# Fitting an antibody to an acyl carrier protein

An isoleucine sits in a surface loop of our target, an acyl carrier protein from Eubacteriales, offering a greasy foothold among acidic neighbours. We approach it with an antibody Fv. Every structure and every effect on binding here is computed, not measured, and reflects how a structure prediction model judges the interface.

Target sequence: MFMFDKVKQLLVEELQIDESEITLDAELSRDLGINSIDLADLILRCEEQFNIEIPEDDANEFITVGDVVNYLESL

Starting antibody: VH: QVQLVQSGAEVKKPGASVKVSCKASGYTFIYWIIHWVRQAPGQGLEWMGRINLYDGTAKYAPRLQDRVTMTRDTSTSTVYMELSSLRSEDTAVYYCARELGLSLDYWGQGTTVTVSS VL: DVVMTQSPLSLPVTLGQPASISCKSSQSLVDSYRPTVLNWFQQRPGQSPRRLIYWVSKRDSGVPDRFSGSGSGTDFTLKISRVEAEDVGVYYCMQSRELPLTFGQGTRLEIK

Predicted complex (target, then binder):
């Protein structure tokens, strides 16, 4: 399963985001309606699923779905 | 290492087309958005457009949208920018650059395109 | 389109002295959904642009700490605390709040 598909699945399952709105250039806040609480939940789920730690300073740089995907791919 | 390596210099006549390539390495190609920016001699930078490499969709600068096409080939990790109906004012260095955090974090080395009669 | 205006366009500086470059946008770059996306690039002679600063003040990896960015709204500044010989080149600001991406005219930094 491609990393984009894994992130998309998290967004759909954990945050009930409409799958059709999820593209690489979709902005977490502007386009998907993810607030700071939602983002914290997404980060925790990413940490659990990928068995990693995501520092707050790194997570604060996520604007788009692509930013998240590319961060996870770089690990 | 992240690398964006562009094709070599081109000399074209007015009315021709040019297709510049940008080959990516050192990272997973399809998860990125690539922008194209050009720089006429002695002048500043002009944004031309961008392409989403996952689904192939592109957005173009309105001034160029009738003449520019951006495509990609996932099998060779290569992005292409094609500019048609060339004019002398299209003489420029053409850059590809990748997007991260709504910024352009890495740039190719540039491709000089000269349009002369 | 958001128009980006830099000043000065030519900046002769004595080695070891500070330099300051202004960038003004025709509309506020404040956005309720994201940080202010104002960028600074350096283009050394004969080279492609290199990112220095993103999101107004964040230094890119490998950029010396003598470079700093600041500003808000429509007014932004790039500062070099002590100019070195390798700093010669053209500096561009760029807004990425909206498409089309737009750049300032560039500021040519030279050693006098």
């Amino acid at each position: 399963m491609f990393m984009f598909d894994k992130v998309k699945q998290l967004l759909v399952e954990e945050l009930q985001i409409d799958e059709s709105e999820i593209t690489l250039d979709a902005e977490l806040s502007r386009d998907l309606g993810i607030n700071s609480i939602d983002l914290a939940d997404l980060i925790l789920r990413c940490e659990e699923q990928f068995n990693i730690e995501i520092p707050e300073d790194d997570a604060n740089e996520f604007i788009t779905v692509g930013d998240v995907v590319n961060y996870l791919e770089s690990l | 290492q992240v690398q964006l390596v562009q094709s070599g210099a081109e000399v074209k006549k007015p009315g021709a087309s040019v297709k510049v390539s940008c080959k990516a390495s050192g990272y997973t190609f399809i998860y990125w958005i690539i922008h194209w920016v050009r720089q006429a001699p002695g002048q500043g930078l002009e944004w031309m457009g961008r392409i989403n490499l996952y689904d192939g969709t592109a957005k173009y600068a309105p001034r160029l949208q009738d003449r520019v096409t951006m495509t990609r080939d996932t099998s060779t990790s290569t992005v292409y920018m094609e500019l048609s109906s060339l004019r002398s004012e299209d003489t420029a260095v053409y850059y590809c650059a990748r997007e991260l955090g709504l910024s352009l974090d890495y740039w190719g080395q540039g491709t000089t395109v000269t349009v002369s009669s | 389109d958001v128009v980006m205006t830099q000043s000065p366009l030519s900046l002769p500086v004595t080695l070891g002295q500070p330099a300051s470059i202004s960038c003004k946008s025709s509309q506020s770059l404040v956005d309720s959904y994201r940080p202010t996306v104002l960028n600074w690039f350096q283009q050394r002679p004969g080279q492609s642009p290199r990112r220095l600063i993103y999101w107004v003040s964040k230094r890119d990896s490998g950029v010396p700490d003598r470079f700093s960015g600041s500003g808000s709204g429509t007014d932004f500044t790039l500062k070099i605390s002590r100019v070195e010989a390798e700093d010669v080149g053209v500096y561009y600001c760029m807004q990425s709040r909206e498409l089309p991406l737009t750049f300032g005219q560039g500021t040519r930094l030279e050693i006098k």

Antibody residues carry H: for the heavy chain or L: for the light chain, while target residues have no prefix. Numbering is sequential along each chain. Each design is built on and compared with the reference, the best design so far, initially the starting antibody.

## H:Asn52Asp

H:Asn52, in CDR-H2, brushes Leu24 and Asp25. What happens if it keeps its shape but gains a negative charge?

Prediction: Computed binding goes down. The aspartate grazes only Leu24, and repulsion from Asp25 is a likely cause.

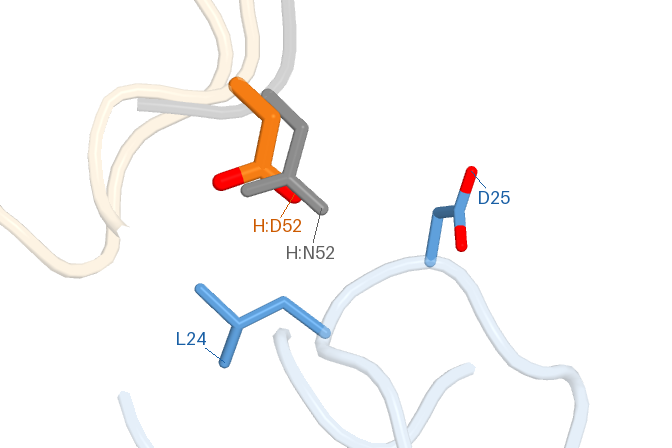
H:Asn52Asp beside Leu24 and Asp25, with the old side chain gray, the new one orange and target residues blue. In every panel, a dashed line is a polar contact in that particular model; the text goes by what most predictions agree on, which may be fewer bonds.

## H:Tyr54Trp, H:Leu100Asn, L:Pro35Trp

H:Tyr54 (CDR-H2) rests against Phe4 and Leu24, H:Leu100 (CDR-H3) against Asp67, and L:Pro35 (CDR-L1) against the loop isoleucine, Ile63. How do two tryptophans and an asparagine fare here?

Prediction: Computed binding drops sharply, and the antibody cannot be placed reliably. The bulky rings may crowd the interface, but no single swap can be blamed.

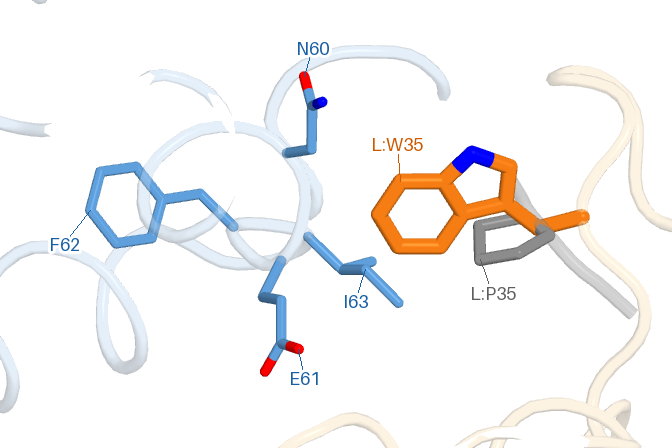
L:Pro35Trp overlaid on the reference pose, near Asn60, Glu61, Phe62 and Ile63.

## H:Asn52Arg, H:Tyr54Arg, L:Tyr33Phe

H:Asn52 and H:Tyr54 both lie by Leu24, while L:Tyr33 (CDR-L1) leans on Ser29 and Arg30. What if the first two become arginines and the third loses its hydroxyl?

Prediction: There is a large fall in computed binding, with no dependable pose to inspect. Although the target is acidic, its Phe4 and Leu24 patch is hydrophobic and probably suits charged groups poorly.

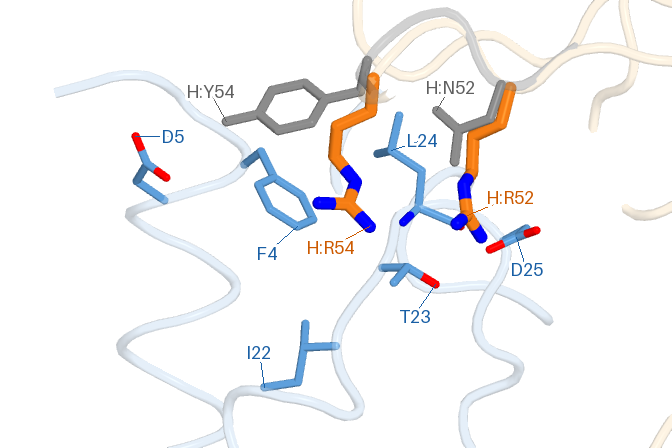
H:Tyr54Arg and H:Asn52Arg overlaid on the reference pose, near Phe4, Asp5, Leu24 and Asp25.

## H:Tyr31Leu, H:Tyr54Ile, H:Leu100Ser

H:Tyr31 (CDR-H1) nestles among Met3, Phe4, Val69 and Glu73. It hydrogen-bonds to the Met3 backbone and, through its own backbone, to Asn70. Suppose it and H:Tyr54, on Phe4 and Leu24, turn aliphatic while H:Leu100 shrinks beside Asp67. What follows?

Prediction: Computed binding goes far down. H:Ile54 keeps its partners and H:Ile33 gains Leu24, but H:Leu31 and H:Ser100 only skim the target. Losing the packing and hydrogen bonds of H:Tyr31 plausibly contributes.

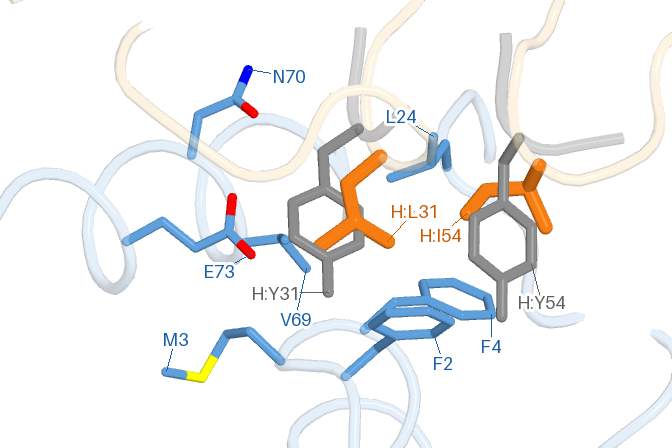
H:Tyr31Leu and H:Tyr54Ile with Met3, Phe4, Leu24, Val69, Asn70 and Glu73.

## H:Ile30Thr, H:Tyr31Asp, H:Gly101Ser

H:Ile30 (CDR-H1) grazes Leu24, H:Tyr31 reaches from Met3 to Glu73, and the backbone of H:Gly101 (CDR-H3) hydrogen-bonds to Asp67. What do small polar side chains do at all three?

Prediction: They send computed binding steeply down and leave the pose uncertain. Trading a ring for an acid near Glu73 is one suspect, though the swaps are not separated.

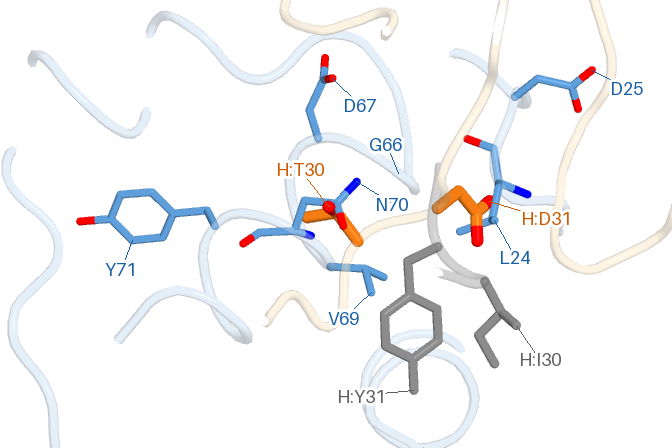
H:Tyr31Asp and H:Ile30Thr overlaid on the reference pose, near Leu24, Asp67, Val69 and Asn70.

## H:Gly101Ser

H:Gly101 has no side chain and meets Asp67 through its backbone. What does serine do here on its own?

Prediction: Computed binding goes up, and this design becomes the reference. Serine keeps the Asp67 bond and adds a hydrogen bond to the Glu61 backbone, which apparently outweighs the lost packing of H:Ile33 on Asp25. The previous design's fall therefore probably involves its CDR-H1 swaps.

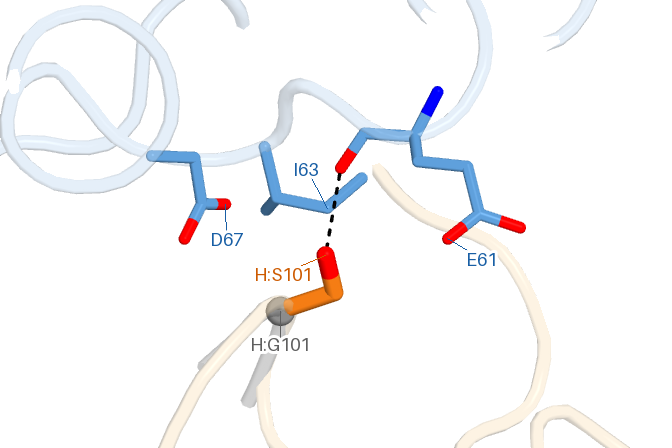
H:Gly101Ser with Glu61, Ile63 and Asp67.

## H:Tyr31Asn, H:Ser101Gly, L:Arg34Asp

In this reference, H:Tyr31 also reaches Leu24 and the Phe4 backbone. H:Ser101 links Glu61 and Asp67, and L:Arg34 (CDR-L1) forms a salt bridge with Glu27, close to the like-charged Arg30. What comes of replacing the ring, restoring glycine and reversing the charge?

Prediction: Computed binding plunges, and no trustworthy pose emerges. Each swap removes a side chain that made a polar contact, so all three may share the cost.

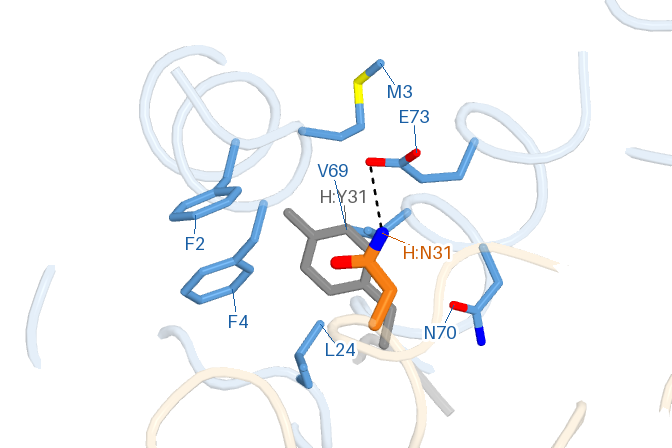
H:Tyr31Asn with Met3, Phe4, Leu24, Val69, Asn70 and Glu73.

## H:Ile33Leu, L:Val37Phe, L:Asp60Ala

H:Ile33 (CDR-H1) now just reaches Asp25. Neither L:Val37 (CDR-L1) nor L:Asp60 (CDR-L2) touches the target consistently. Does reshaping these side chains matter?

Prediction: Up goes computed binding, and all three swaps join the reference. H:Leu33 settles against Leu24 and Asp25, L:Phe37 reaches Ile63, and L:Ala60 stays clear. Better coverage of hydrophobic surface is a reasonable explanation, with the credit undivided.

Elsewhere, H:Asn52 gains packing with Leu24 and H:Leu102 with Glu27, and H:Tyr54 hydrogen-bonds to Asp5. L:Tyr33 loses its packing with Ser29.

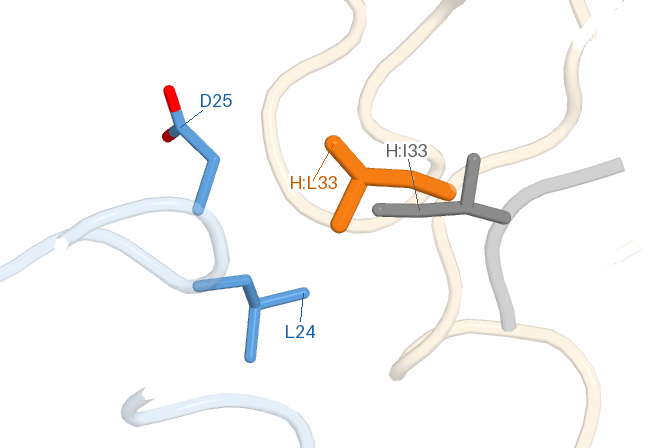
H:Ile33Leu with Leu24 and Asp25.

## H:Leu33Ile, L:Tyr33Glu, L:Phe37Leu

H:Leu33 covers Leu24 and Asp25, the L:Tyr33 backbone bonds to Ser29, and L:Phe37 covers Ile63. What if isoleucine returns and both rings are replaced?

Prediction: Computed binding declines. L:Glu33 bonds to Ser29 and lies against Arg30, which gains a salt bridge with L:Asp31. However, H:Ile33 loses Leu24 and L:Leu37 hardly reaches Ile63, suggesting that the new polar contacts do not repay the lost packing.

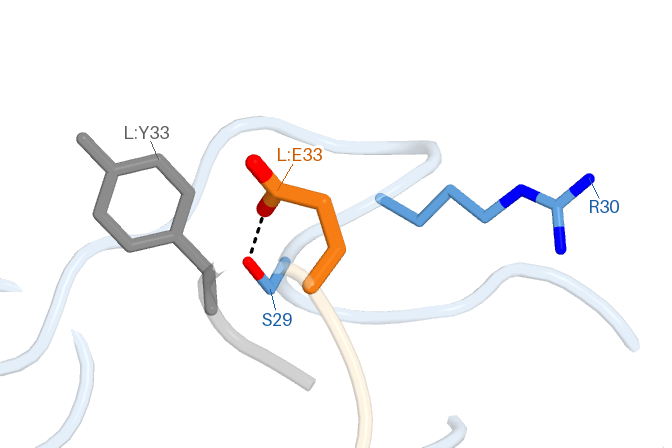
L:Tyr33Glu with Ser29 and Arg30.

## H:Ile30Glu, H:Ser101Arg, L:Tyr33Gly

H:Ile30 now rests on Phe2, H:Ser101 bonds to Glu61 and Asp67, and L:Tyr33 meets Ser29 through its backbone. How does the interface respond to two charges and a glycine?

Prediction: The result is lower computed binding. H:Arg101 forms a salt bridge with Glu61 and keeps the Asp67 bond, but H:Glu30 leaves Phe2 and L:Gly33 loses the Ser29 bond. Packing at Asn60 also goes. These losses may outweigh the bridge, whose own value remains unknown.

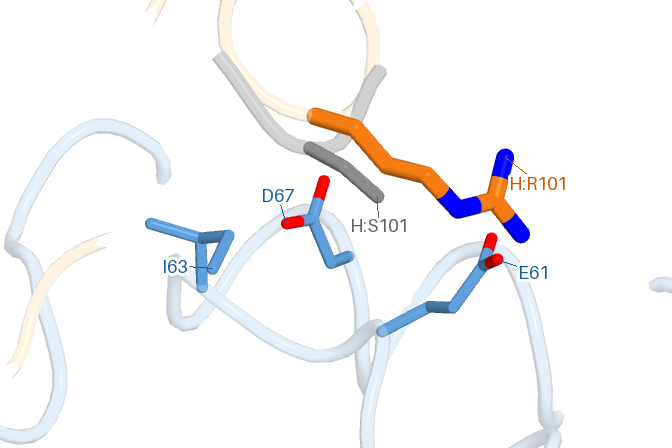
H:Ser101Arg with Glu61, Ile63 and Asp67.

## H:Tyr31Asp, H:Thr57Asp, H:Leu102Pro

H:Tyr31 sits among Met3, Phe4, Val69 and Glu73, H:Thr57 (CDR-H2) has no steady partner, and H:Leu102 (CDR-H3) spans Glu27 and Ile63. Where do two aspartates and a proline take us?

Prediction: Computed binding falls a long way, and the pose shifts. H:Asp31 retains Val69 but faces the like charge of Glu73, while H:Pro102 makes no lasting contact. Repulsion and lost packing probably combine.

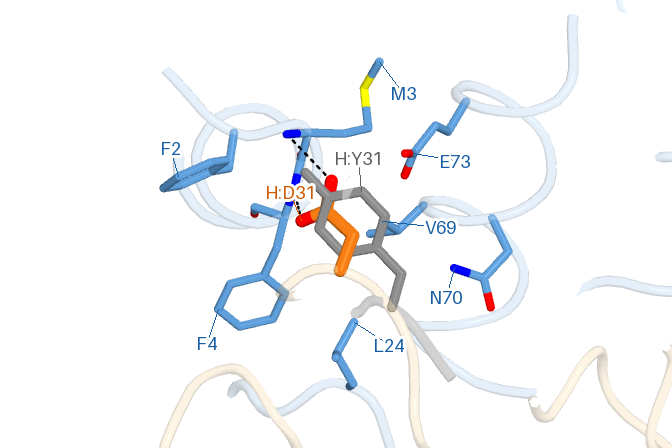
H:Tyr31Asp with Met3, Phe4, Val69 and Glu73.

## H:Asn52Gly, L:Tyr33Arg, L:Tyr54Phe

H:Asn52 lies against Leu24, and the L:Tyr33 backbone bonds to Ser29. The framework residue L:Tyr54 both presses on Glu61 and hydrogen-bonds to it. What is the effect of glycine, arginine and phenylalanine in their places?

Prediction: Computed binding moves down. H:Gly52 loses Leu24, L:Arg33 merely brushes Ser29, and L:Phe54 stays against Glu61 without a hydroxyl to bond with. Several small losses seem to add up.

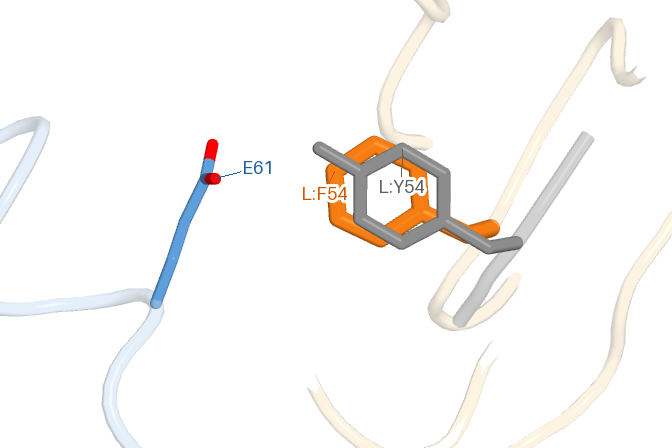
L:Tyr54Phe with Glu61.

## H:Tyr31Val, L:Arg34Lys, L:Pro35Tyr

H:Tyr31 occupies the Met3 and Val69 patch, L:Arg34 pairs with Glu27 while touching Arg30, and L:Pro35 rests on Ile63. What if the first shrinks, the second keeps its charge and the third grows?

Prediction: Computed binding goes down. Neither H:Val31 nor L:Lys34 holds a steady contact, so positive charge alone does not preserve the Glu27 bridge here. L:Tyr35 keeps Ile63 and bonds to the Asn60 backbone, perhaps cushioning the loss.

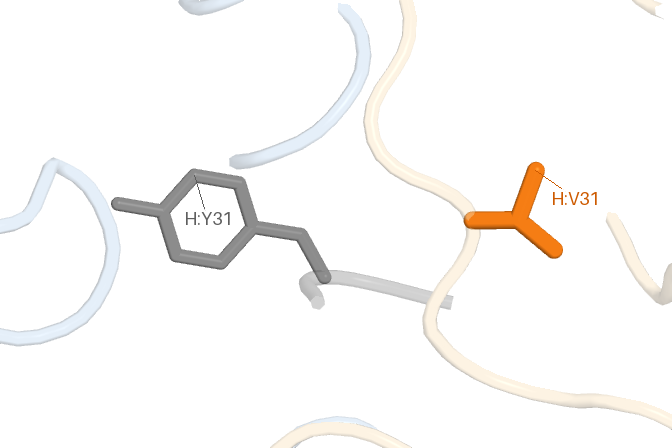
H:Tyr31Val, with the reference antibody overlaid on the new pose.

## H:Tyr31Thr, H:Asn52Val, L:Arg34Tyr

H:Tyr31 bonds to Met3 and Asn70, H:Asn52 touches Leu24, and L:Arg34 bridges to Glu27. How do two short, branched side chains and a ring compare?

Prediction: Computed binding ends up far lower. The pose is too uncertain to reveal new contacts, but removing both the H:Tyr31 ring and the charge facing Glu27 is a plausible cause.

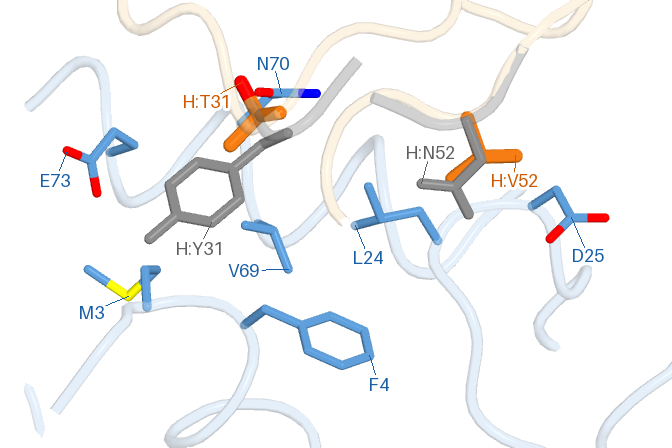
H:Tyr31Thr and H:Asn52Val overlaid on the reference pose, near Met3, Phe4, Leu24, Asp25 and Val69.

## H:Tyr54Arg, H:Ser101Ile, L:Phe37Arg

H:Tyr54 contacts Phe4, Leu24 and Asp5, H:Ser101 bonds to Glu61 and Asp67, and L:Phe37 lies on Ile63. What happens when the rings become arginines and the serine turns hydrophobic?

Prediction: A steep drop in computed binding follows, without a reliable pose. Charges may be ill suited to both hydrophobic patches, and isoleucine cannot supply serine's side-chain hydrogen bond.

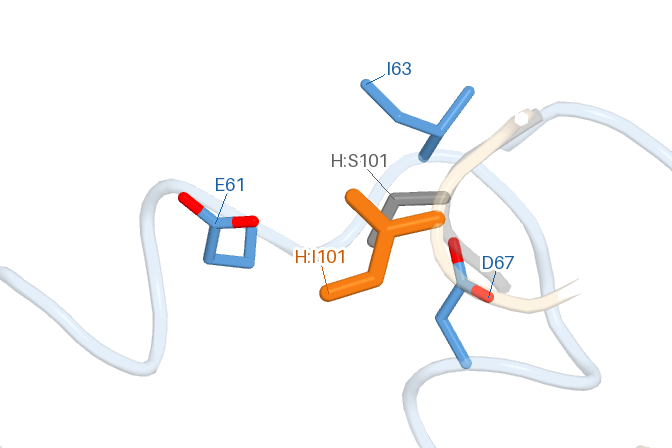
H:Ser101Ile overlaid on the reference pose, near Glu61, Ile63 and Asp67.

## H:Ile30His, H:Tyr31Lys, H:Leu100Val

H:Ile30 touches Phe2, H:Tyr31 stretches from Met3 to the acidic Glu73, and H:Leu100 now only grazes Asp67. What do histidine, lysine and valine make of these surroundings?

Prediction: Computed binding goes down heavily, and the antibody docks differently. H:His30 lands on Ile63, H:Lys31 bonds to the Phe62 backbone, and H:Val100 meets Glu56 and Asn60. The move suggests that the original CDR-H1 contacts help set the orientation.

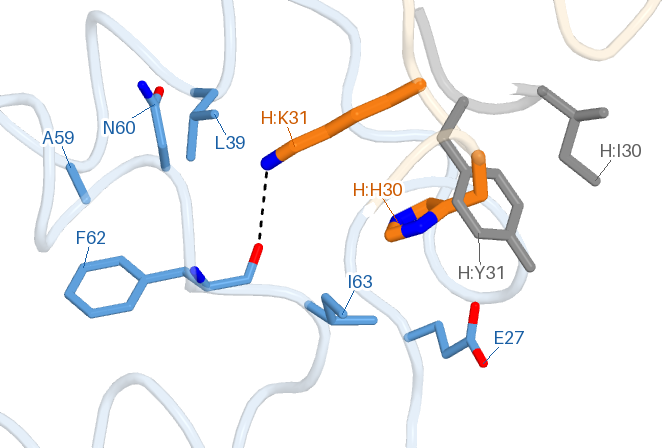
H:Tyr31Lys and H:Ile30His near Glu27, Asn60, Phe62 and Ile63, with the reference antibody overlaid on the new pose.

## H:Ile34Met, H:Ala58Thr, H:Leu100Lys

H:Ile34 (CDR-H1) and H:Ala58 (CDR-H2) have no regular target partners, and H:Leu100 lightly touches Asp67. Which way do methionine, threonine and lysine move things?

Prediction: Computed binding rises, making this the reference. H:Met34 and H:Thr58 stay off the target, and H:Lys100 only grazes Asp67. The hydrogen bonds from H:Tyr31 to Asn70 and from H:Tyr54 to Asp5 disappear, as does the packing of H:Arg50 on Asp25. The contacts do not explain the gain, although lysine may complement the target's overall negative charge.

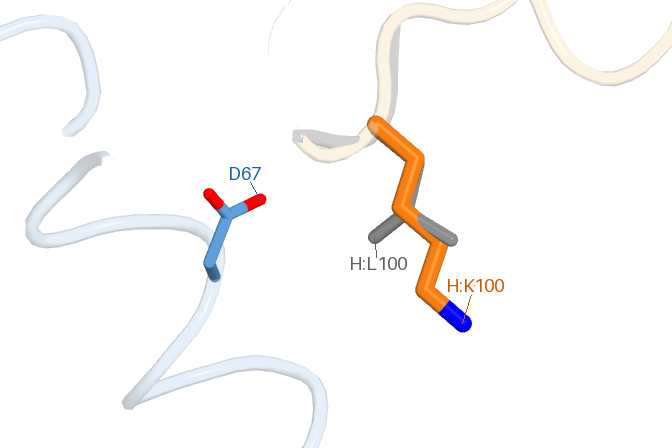
H:Leu100Lys with Asp67.

## The resulting antibody

That last design is the best overall, with computed binding far above the start. It carries H:Ile33Leu, H:Ile34Met, H:Ala58Thr, H:Leu100Lys, H:Gly101Ser, L:Val37Phe and L:Asp60Ala, and its interface is predicted with confidence.

Final antibody: VH: QVQLVQSGAEVKKPGASVKVSCKASGYTFIYWLMHWVRQAPGQGLEWMGRINLYDGTTKYAPRLQDRVTMTRDTSTSTVYMELSSLRSEDTAVYYCAREKSLSLDYWGQGTTVTVSS VL: DVVMTQSPLSLPVTLGQPASISCKSSQSLVDSYRPTFLNWFQQRPGQSPRRLIYWVSKRASGVPDRFSGSGSGTDFTLKISRVEAEDVGVYYCMQSRELPLTFGQGTRLEIK

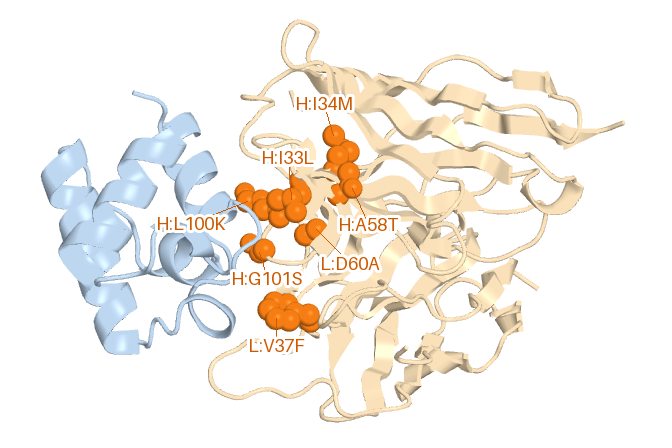
The whole final complex, with the target pale blue, the antibody pale orange and side chains that differ from the start as orange spheres.

## What this target wants

The predictions favor covering two hydrophobic patches. On the first, H:Tyr31 lays its ring among Met3, Phe4 and Val69 and bonds to the Met3 backbone, flanked by H:Ile30 on Phe2, H:Tyr54 on Phe4 and Leu24, and H:Leu33 on Leu24. The second, Ile63, suits a collar of nonpolar and aromatic side chains: H:Leu102, L:Pro35, L:Phe37 and L:Trp55.

Around these patches, the predictions favor well-placed polar partners. Serine at H:101, the only gain traced to a single swap, links Glu61 and Asp67. H:Arg50 pairs with Asp25, L:Arg34 with Glu27, and L:Lys58 with Glu61, which also accepts a hydrogen bond from L:Tyr54.

They disfavor an acid at H:52, beside Asp25. Every design that replaces H:Tyr31, H:Tyr54 or L:Arg34 also has lower computed binding, though always alongside other swaps. The modelled advice is to keep those residues and avoid putting charges on the hydrophobic patches, however acidic the target is overall.